# Fitting a nanobody to a helix and its neighboring strands

A protein surface that mixes small hydrophobic side chains, exposed backbone and charged groups poses a chemical problem: a binder must cover the nonpolar patches while supplying partners for the polar groups it takes away from water. The target here, a HIT domain-containing protein from Pseudomonadota, offers such a surface where a helix lies beside short strands.

Target sequence: MTDAFALDPRLAADTVVVGDLPLAQVLLMDDARYPWLILVPRRPDVSELTDLSAEDGDTLSREVRLAVGVMQALAKPDKVNVAALGNVVSQLHVHVVGRFRSDPAWPGPVWGQGEARPYPPHARAQLVERAAALFAAA

Starting nanobody (VHH) sequence: QLQLVESGGGLVQAGGSLRLSCTASGSTNTMGWFRQGPGKEREFVASITVSGGSTYYVDSVKGRFTISRDNAKNTLYLQMNSLKSEDTAVYYCAAKTKKRILGYDHWGKGTRVTVSS

The two are predicted to dock like this:
């Protein structure tokens, strides 16, 4: 009966779940080239920021800011990129990507660059655990 | 519902040690310690996973504080050594009972630690 939130299968296929904030589900992109979190507001039928209520929009803003702080602690990047790109996957999702001047795409965006390099499973699990701990500490 | 009861707070001179305990009334996942100093926001101190295999500390306490847990007794500990006046705060025990949440859903009432110079 509930019009339950469901993660888009294409996002699910490329990521692992870190955990849930009050609004957003937090994912780790399985691409070891870049430290890369994705926040997906857990609301059905949301494709644009304006589909969120004002209250949820404010909550998402705070959660994105939190995720930027987590990214800074997690990877100590030169820059953090924040973007919502919905042309392929229309479900609203906000990327939080740690960038280094030495990374393969610098100074360009990470989308459309080369091939994803999956994490070794143990390293991925450790990164998920570390990210989750940083979110909980905030 | 789950209850968390802290103990072990008190007055101690700078350089001294205290051990805090927190007894949970039931099983928990990750547990942690937070603190709130006078006029300050509550801040993270340390956390430990249910297995005890992973511990995390705020930088200001690394090397001085040790978090541990005894799951058989549902008890969380914080050994605080080399105490400084800035460690003065009410210390709160926190527990996570839902695996998926990023944060803590249960909190104790706190125990006061005062570090005198």
């Amino acid at each position: 009966m509930t019009d339950a939130f469901a993660l888009d299968p294409r996002l699910a296929a490329d990521t692992v779940v870190v955990g849930d904030l009050p609004l957003a589900q937090v994912l780790l992109m399985d691409d070891a080239r870049y430290p890369w979190l994705i926040l997906v507001p857990r609301r059905p039928d949301v494709s644009e920021l304006t589909d969120l209520s004002a209250e949820d929009g404010d909550t998402l803003s705070r959660e994105v800011r939190l995720a930027v702080g987590v990214m800074q602690a997690l990877a100590k990047p030169d820059k953090v990129n924040v973007a919502a790109l919905g042309n392929v996957v229309s479900q609203l999702h906000v990327h939080v990507v740690g960038r280094f001047r030495s990374d393969p795409a610098w100074p360009g965006p990470v989308w459309g660059q080369g091939e994803a390099r999956p994490y070794p499973p143990h390293a991925r699990a450790q990164l998920v655990e570390r990210a989750a701990a940083l979110f909980a500490a905030a | 519902q789950l209850q968390l009861v802290e103990s072990g707070g008190g007055l101690v001179q700078a350089g001294g040690s205290l051990r805090l305990s927190c007894t949970a009334s039931g099983s928990t996942n990750t547990m942690g310690w937070f603190r709130q100093g006078p006029g300050k926001e509550r801040e993270f101190v340390a956390s430990i996973t249910v297995s005890g295999g992973s511990t995390y500390y705020v930088d200001s306490v690394k090397g001085r504080f040790t978090i541990s847990r005894d799951n058989a007794k549902n008890t969380l500990y914080l050994q605080m050594n080399s105490l400084k006046s800035e460690d003065t705060a009410v210390y709160y025990c926190a527990a996570k009972t839902k695996k998926r949440i990023l944060g803590y859903d249960h909190w104790g009432k706190g125990t006061r630690v005062t570090v005198s110079s």

All structures and binding effects described here are computed rather than measured. Numbering is sequential along each chain and follows no antibody scheme. Each mutant is made from, and compared with, the best design so far, called the template. Residues belong to the binder unless identified as the target's.

## CDR1 and the target helix

Before N29Y and T30R go on the order sheet together, do they hurt binding? No, they are predicted to help, and this mutant becomes the template.

Neither N29 nor T30 has a steady contact with the target. Y29 has none either, but the longer R30 reaches target A133 on the helix. Elsewhere, R100 gains a salt bridge to target D20 while leaving target V17, and L102 adds a backbone hydrogen bond to target A136. Arginine's reach may help seat the binder, although the two substitutions share the credit.

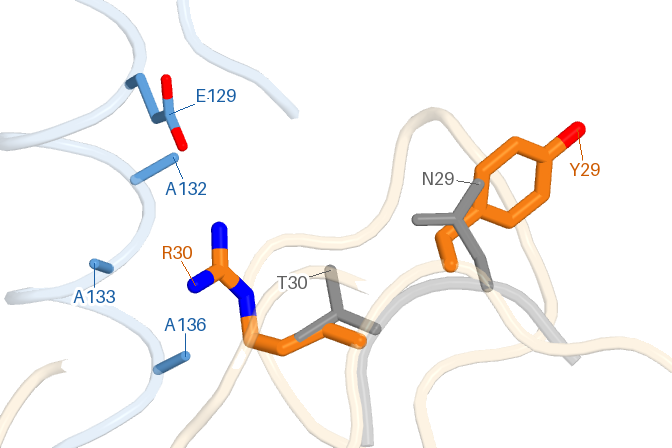
T30R and N29Y near target E129, A132, A133 and A136, with old side chains gray, new ones orange and target residues blue. In every panel, a dashed line is a polar contact in that particular model; the text goes by what most predictions agree on, which may be fewer bonds.

Is R30I with G103D an upgrade over the template? No, it is a large predicted downgrade.

In the template, R30 rests against target A133 and G103 grazes target A136. The mutant has no reliable bound arrangement from which to read new contacts. Isoleucine may lack the reach, or aspartate may bring an unwelcome charge to the helix end; the pair cannot distinguish these explanations.

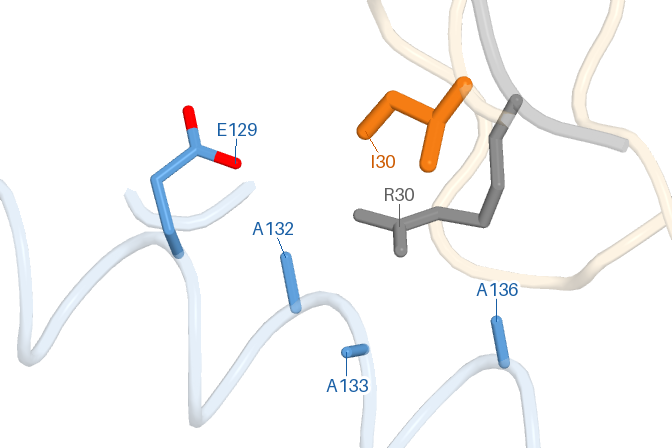
R30I beside target E129, A132, A133 and A136.

Does R30K tend to improve or spoil binding? It is predicted to spoil it badly.

Lysine keeps the positive charge, yet the pose that holds R30 against target A133 gives way to an uncertain one. Charge alone therefore seems insufficient. Arginine's flat guanidinium group, with its broader surface and additional hydrogen-bond donors, may be what suits this spot.

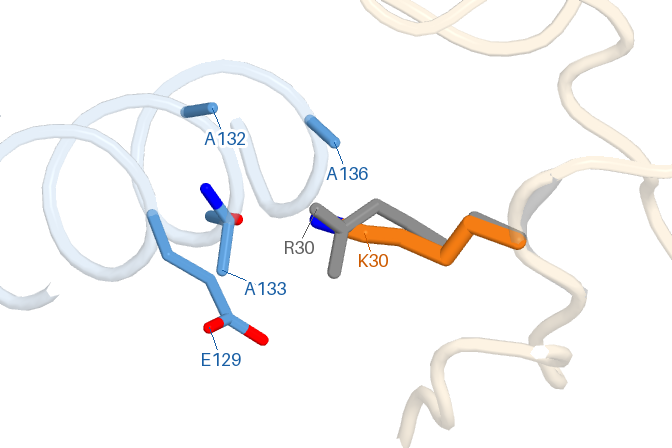
R30K laid onto the template's pose, with target E129, A132, A133 and A136.

## CDR2 and CDR3 across the helix and strands

Do Y56W and L102Y together make a weaker binder? Yes, a much weaker one by prediction.

Y56 lies against target R130 and A133. L102 nestles among target V18, G19, D20, L21, V26, A132 and F135, spanning strands and helix. Both replacements are bulkier, and the mutant cannot be placed with confidence. Crowding is plausible at either position.

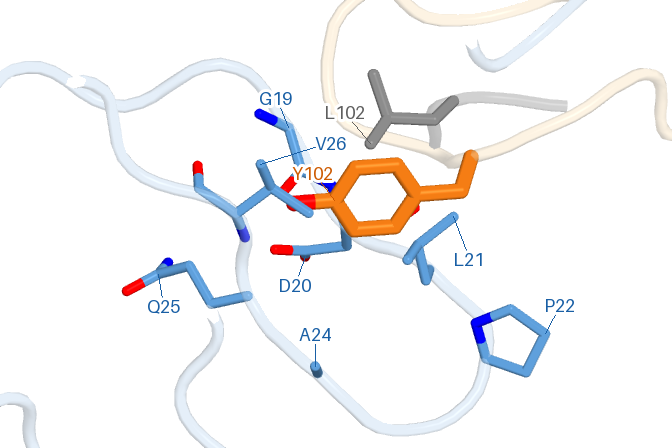
L102Y laid onto the template's pose, with target G19, D20, L21, P22, A24, Q25 and V26.

What would you expect from R100S combined with Y104I? Expect much weaker binding.

R100 meets target D20 through both a salt bridge and a backbone hydrogen bond, while Y104 covers target A136. Serine cannot supply the charge, and isoleucine replaces a flat ring with a branched chain. Either loss could explain why no convincing complex emerges.

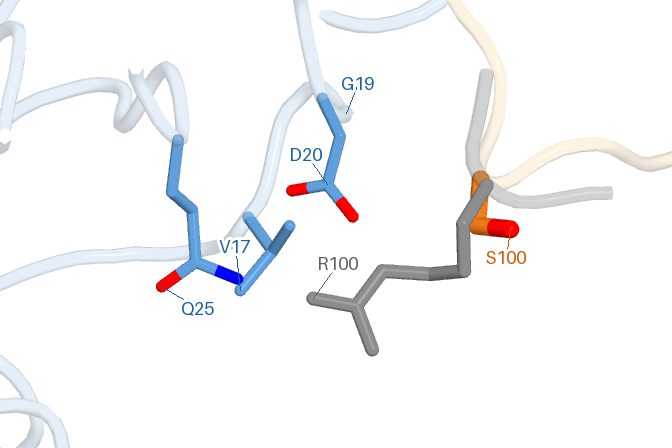
R100S near target V17, G19, D20 and Q25.

In what direction, if any, do R30T and S54H move binding? Sharply downward, according to the prediction.

R30T removes the arginine that reaches target A133, and S54H replaces a small hydrogen-bonding partner of target E129 with a ring. The mutant's placement is uncertain. The starting design does dock with T30, which casts some suspicion on histidine, but it also differs at position 29, so neither substitution is isolated.

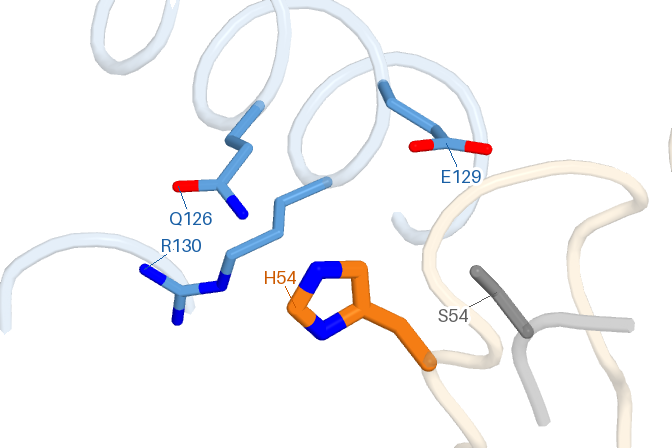
S54H near target Q126, E129 and R130.

Before ordering L102V with Y104P, should we expect harm to binding? Yes, predicted binding suffers severely.

L102 sits between the target's strands and helix, and Y104 leans on target A136; their replacements yield no dependable pose. Valine may be too short to fill leucine's space. Proline removes the aromatic ring and restricts the backbone, which could distort CDR3.

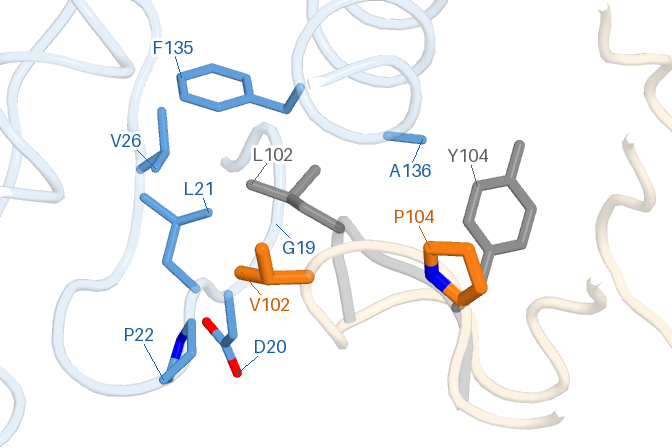
L102V and Y104P laid onto the template's pose, with target G19, D20, L21, P22, V26, F135 and A136.

Is K98R plus R100G an upgrade on the template? No, it is modelled as a steep downgrade.

K98 has no lasting target contact, whereas R100 pairs with target D20. Glycine removes that charge and may loosen the loop, so R100G is the likelier reason that the mutant has no settled position. A contribution from K98R remains possible.

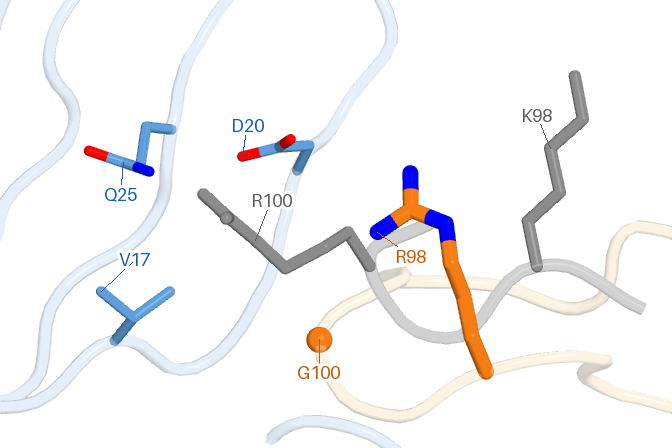
R100G and K98R near target V17, D20 and Q25.

Could you say whether L102H alone improves or spoils binding? It greatly spoils computed binding.

Leucine's neighbors include target L21, V26 and F135, all hydrophobic. With histidine, no trustworthy pose remains. A flat, polar ring probably fits poorly and is costly to remove from water. Together with the tyrosine and valine mutants, this suggests that both shape and hydrophobicity matter here.

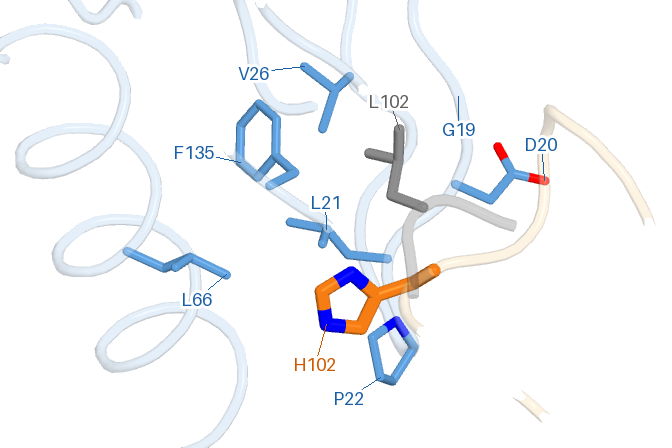
L102H laid onto the template's pose, with target G19, D20, L21, P22, V26, L66 and F135.

Does Y56R make this a weaker binder? Yes, it is predicted to be far weaker.

Tyrosine offers a broad, neutral face to target R130 and A133. Arginine gives up the aromatic ring and would place a positive charge beside target R130. Lost packing and repulsion are reasonable inferences, though the mutant's docking is too uncertain to show either.

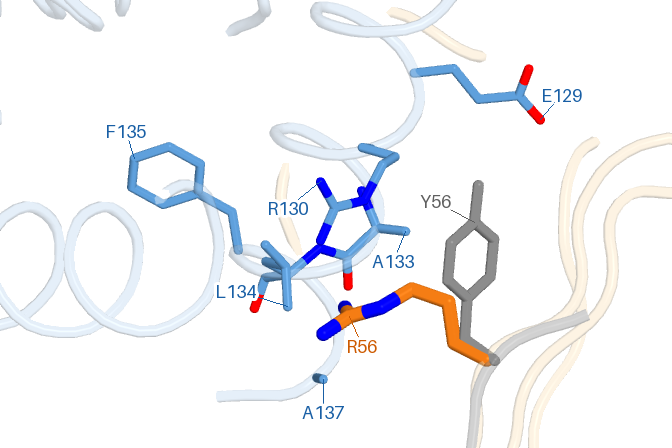
Y56R laid onto the template's pose, with target E129, R130, A133, L134, F135 and A137.

What should we expect from R100T on its own? Expect a large loss of binding.

Threonine could in principle keep the backbone hydrogen bond to target D20, but it cannot form the salt bridge, and no well-defined complex results. This single substitution agrees with the serine and glycine pairs: position 100 appears to need a long, positive side chain.

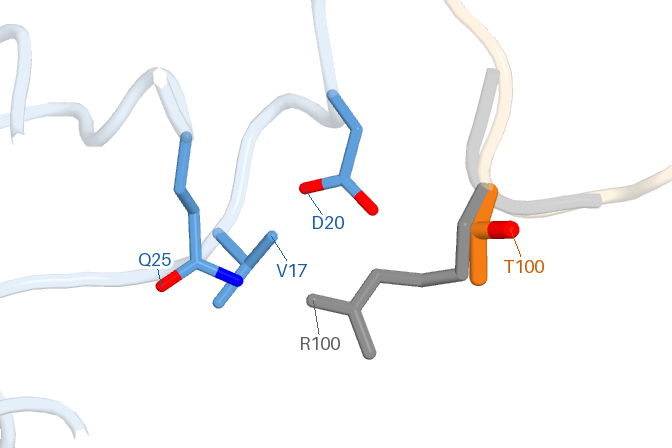
R100T near target V17, D20 and Q25.

Which way, if any, does T49Y move binding? Far downward in the computed comparison.

The compact T49 sits against target E129, while the tyrosine mutant has no clear placement. A large ring may simply not fit where threonine already meets the helix.

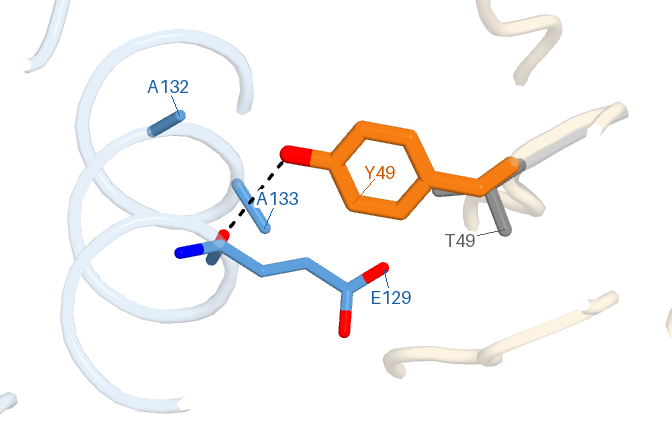
T49Y near target E129, A132 and A133.

## CDR3 and the end of the helix

Before G103R goes on the order sheet, does it hurt binding? No, it is predicted to help greatly, and it joins N29Y and T30R in the template.

G103 only brushes target A136. R103 reaches target L21 and hydrogen-bonds to the backbone of target F135 and A138. Carbonyl groups at a helix's C-terminal end lack their usual partners, so a positive hydrogen-bond donor plausibly suits them. The same reasoning would disfavor aspartate, consistent with the earlier mutant carrying G103D.

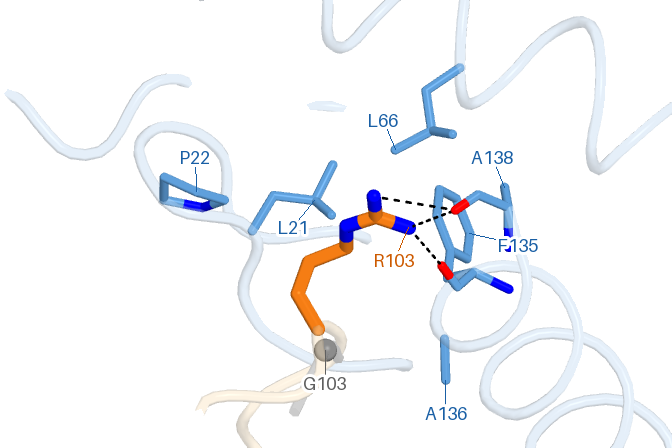
G103R near target L21, P22, L66, F135, A136 and A138.

Is K96Q an upgrade over this template? Yes, a large predicted upgrade, and it is carried forward.

K96 makes no steady contact, and Q96 only skims target A136. R30 regains its contact with target A133, which is absent in the preceding template. Meanwhile, L102 loses its backbone hydrogen bond to target A136, and R103 loses both its contact with target L21 and its bond to target F135. These changes do not explain the gain. Removing a charge from a strongly positive loop might ease internal repulsion.

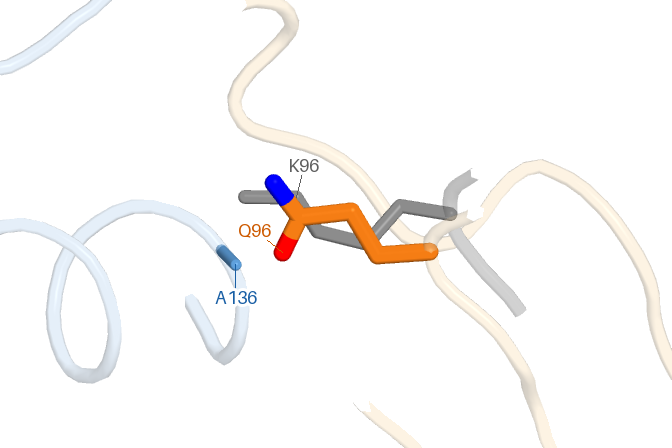
K96Q beside target A136.

Does Y104F tend to improve or spoil binding? It seems to do neither: predicted binding is about the same, and the template keeps Y104.

Both rings lie against target A136. That contact apparently depends on the aromatic surface, with little contribution from tyrosine's hydroxyl group.

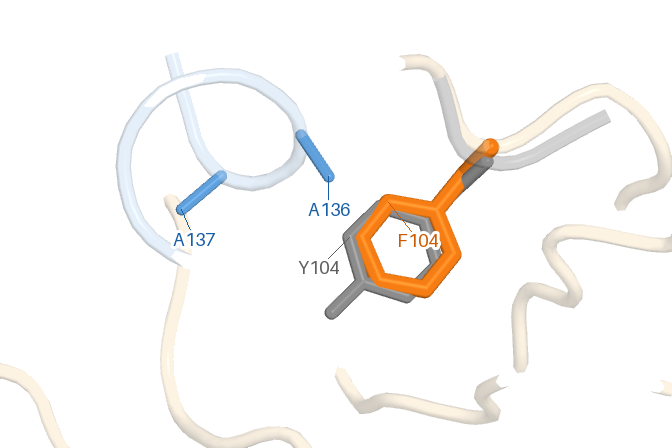
Y104F beside target A136 and A137.

## The whole interface

The best design of the series carries N29Y, T30R, K96Q and G103R. Its predicted binding is far better than the starting design's, and its interface is modelled with confidence.

Final sequence: QLQLVESGGGLVQAGGSLRLSCTASGSTYRMGWFRQGPGKEREFVASITVSGGSTYYVDSVKGRFTISRDNAKNTLYLQMNSLKSEDTAVYYCAAQTKKRILRYDHWGKGTRVTVSS

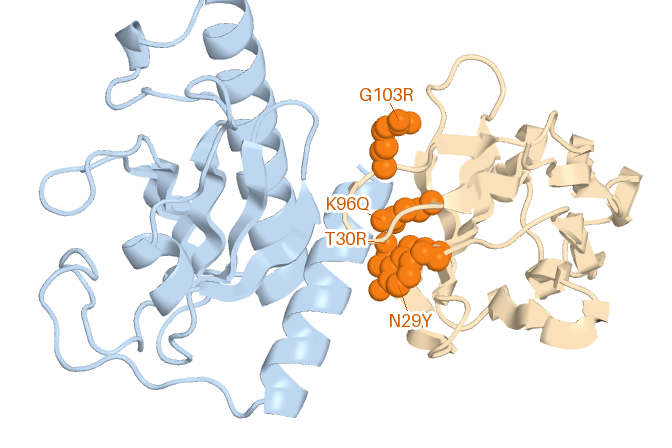
The whole final complex, with the target pale blue, the binder pale orange and side chains that differ from the start as orange spheres.

Along the strands, the predictions favor arginine at 100 and leucine at 102. Both form backbone hydrogen bonds with target D20. R100 adds the salt bridge, while L102 fills the hydrophobic space bordered by target L21, A132 and F135.

Along the helix, they favor arginine at 30, which in the final complex touches target A133 and forms a salt bridge with target E129. Y29 hydrogen-bonds to the same glutamate. Aromatic rings cover much of the rest: Y56 on target R130, F34 and F44 on target A137, and either tyrosine or phenylalanine at 104 on target A136. The predictions also strongly favor arginine at 103 and glutamine at 96, although neither is among the final complex's main contacts.

The clearest things to avoid, on these predictions, are lysine at 30, a bulky tyrosine at 49, arginine at 56, a short neutral side chain at 100 and a polar ring at 102.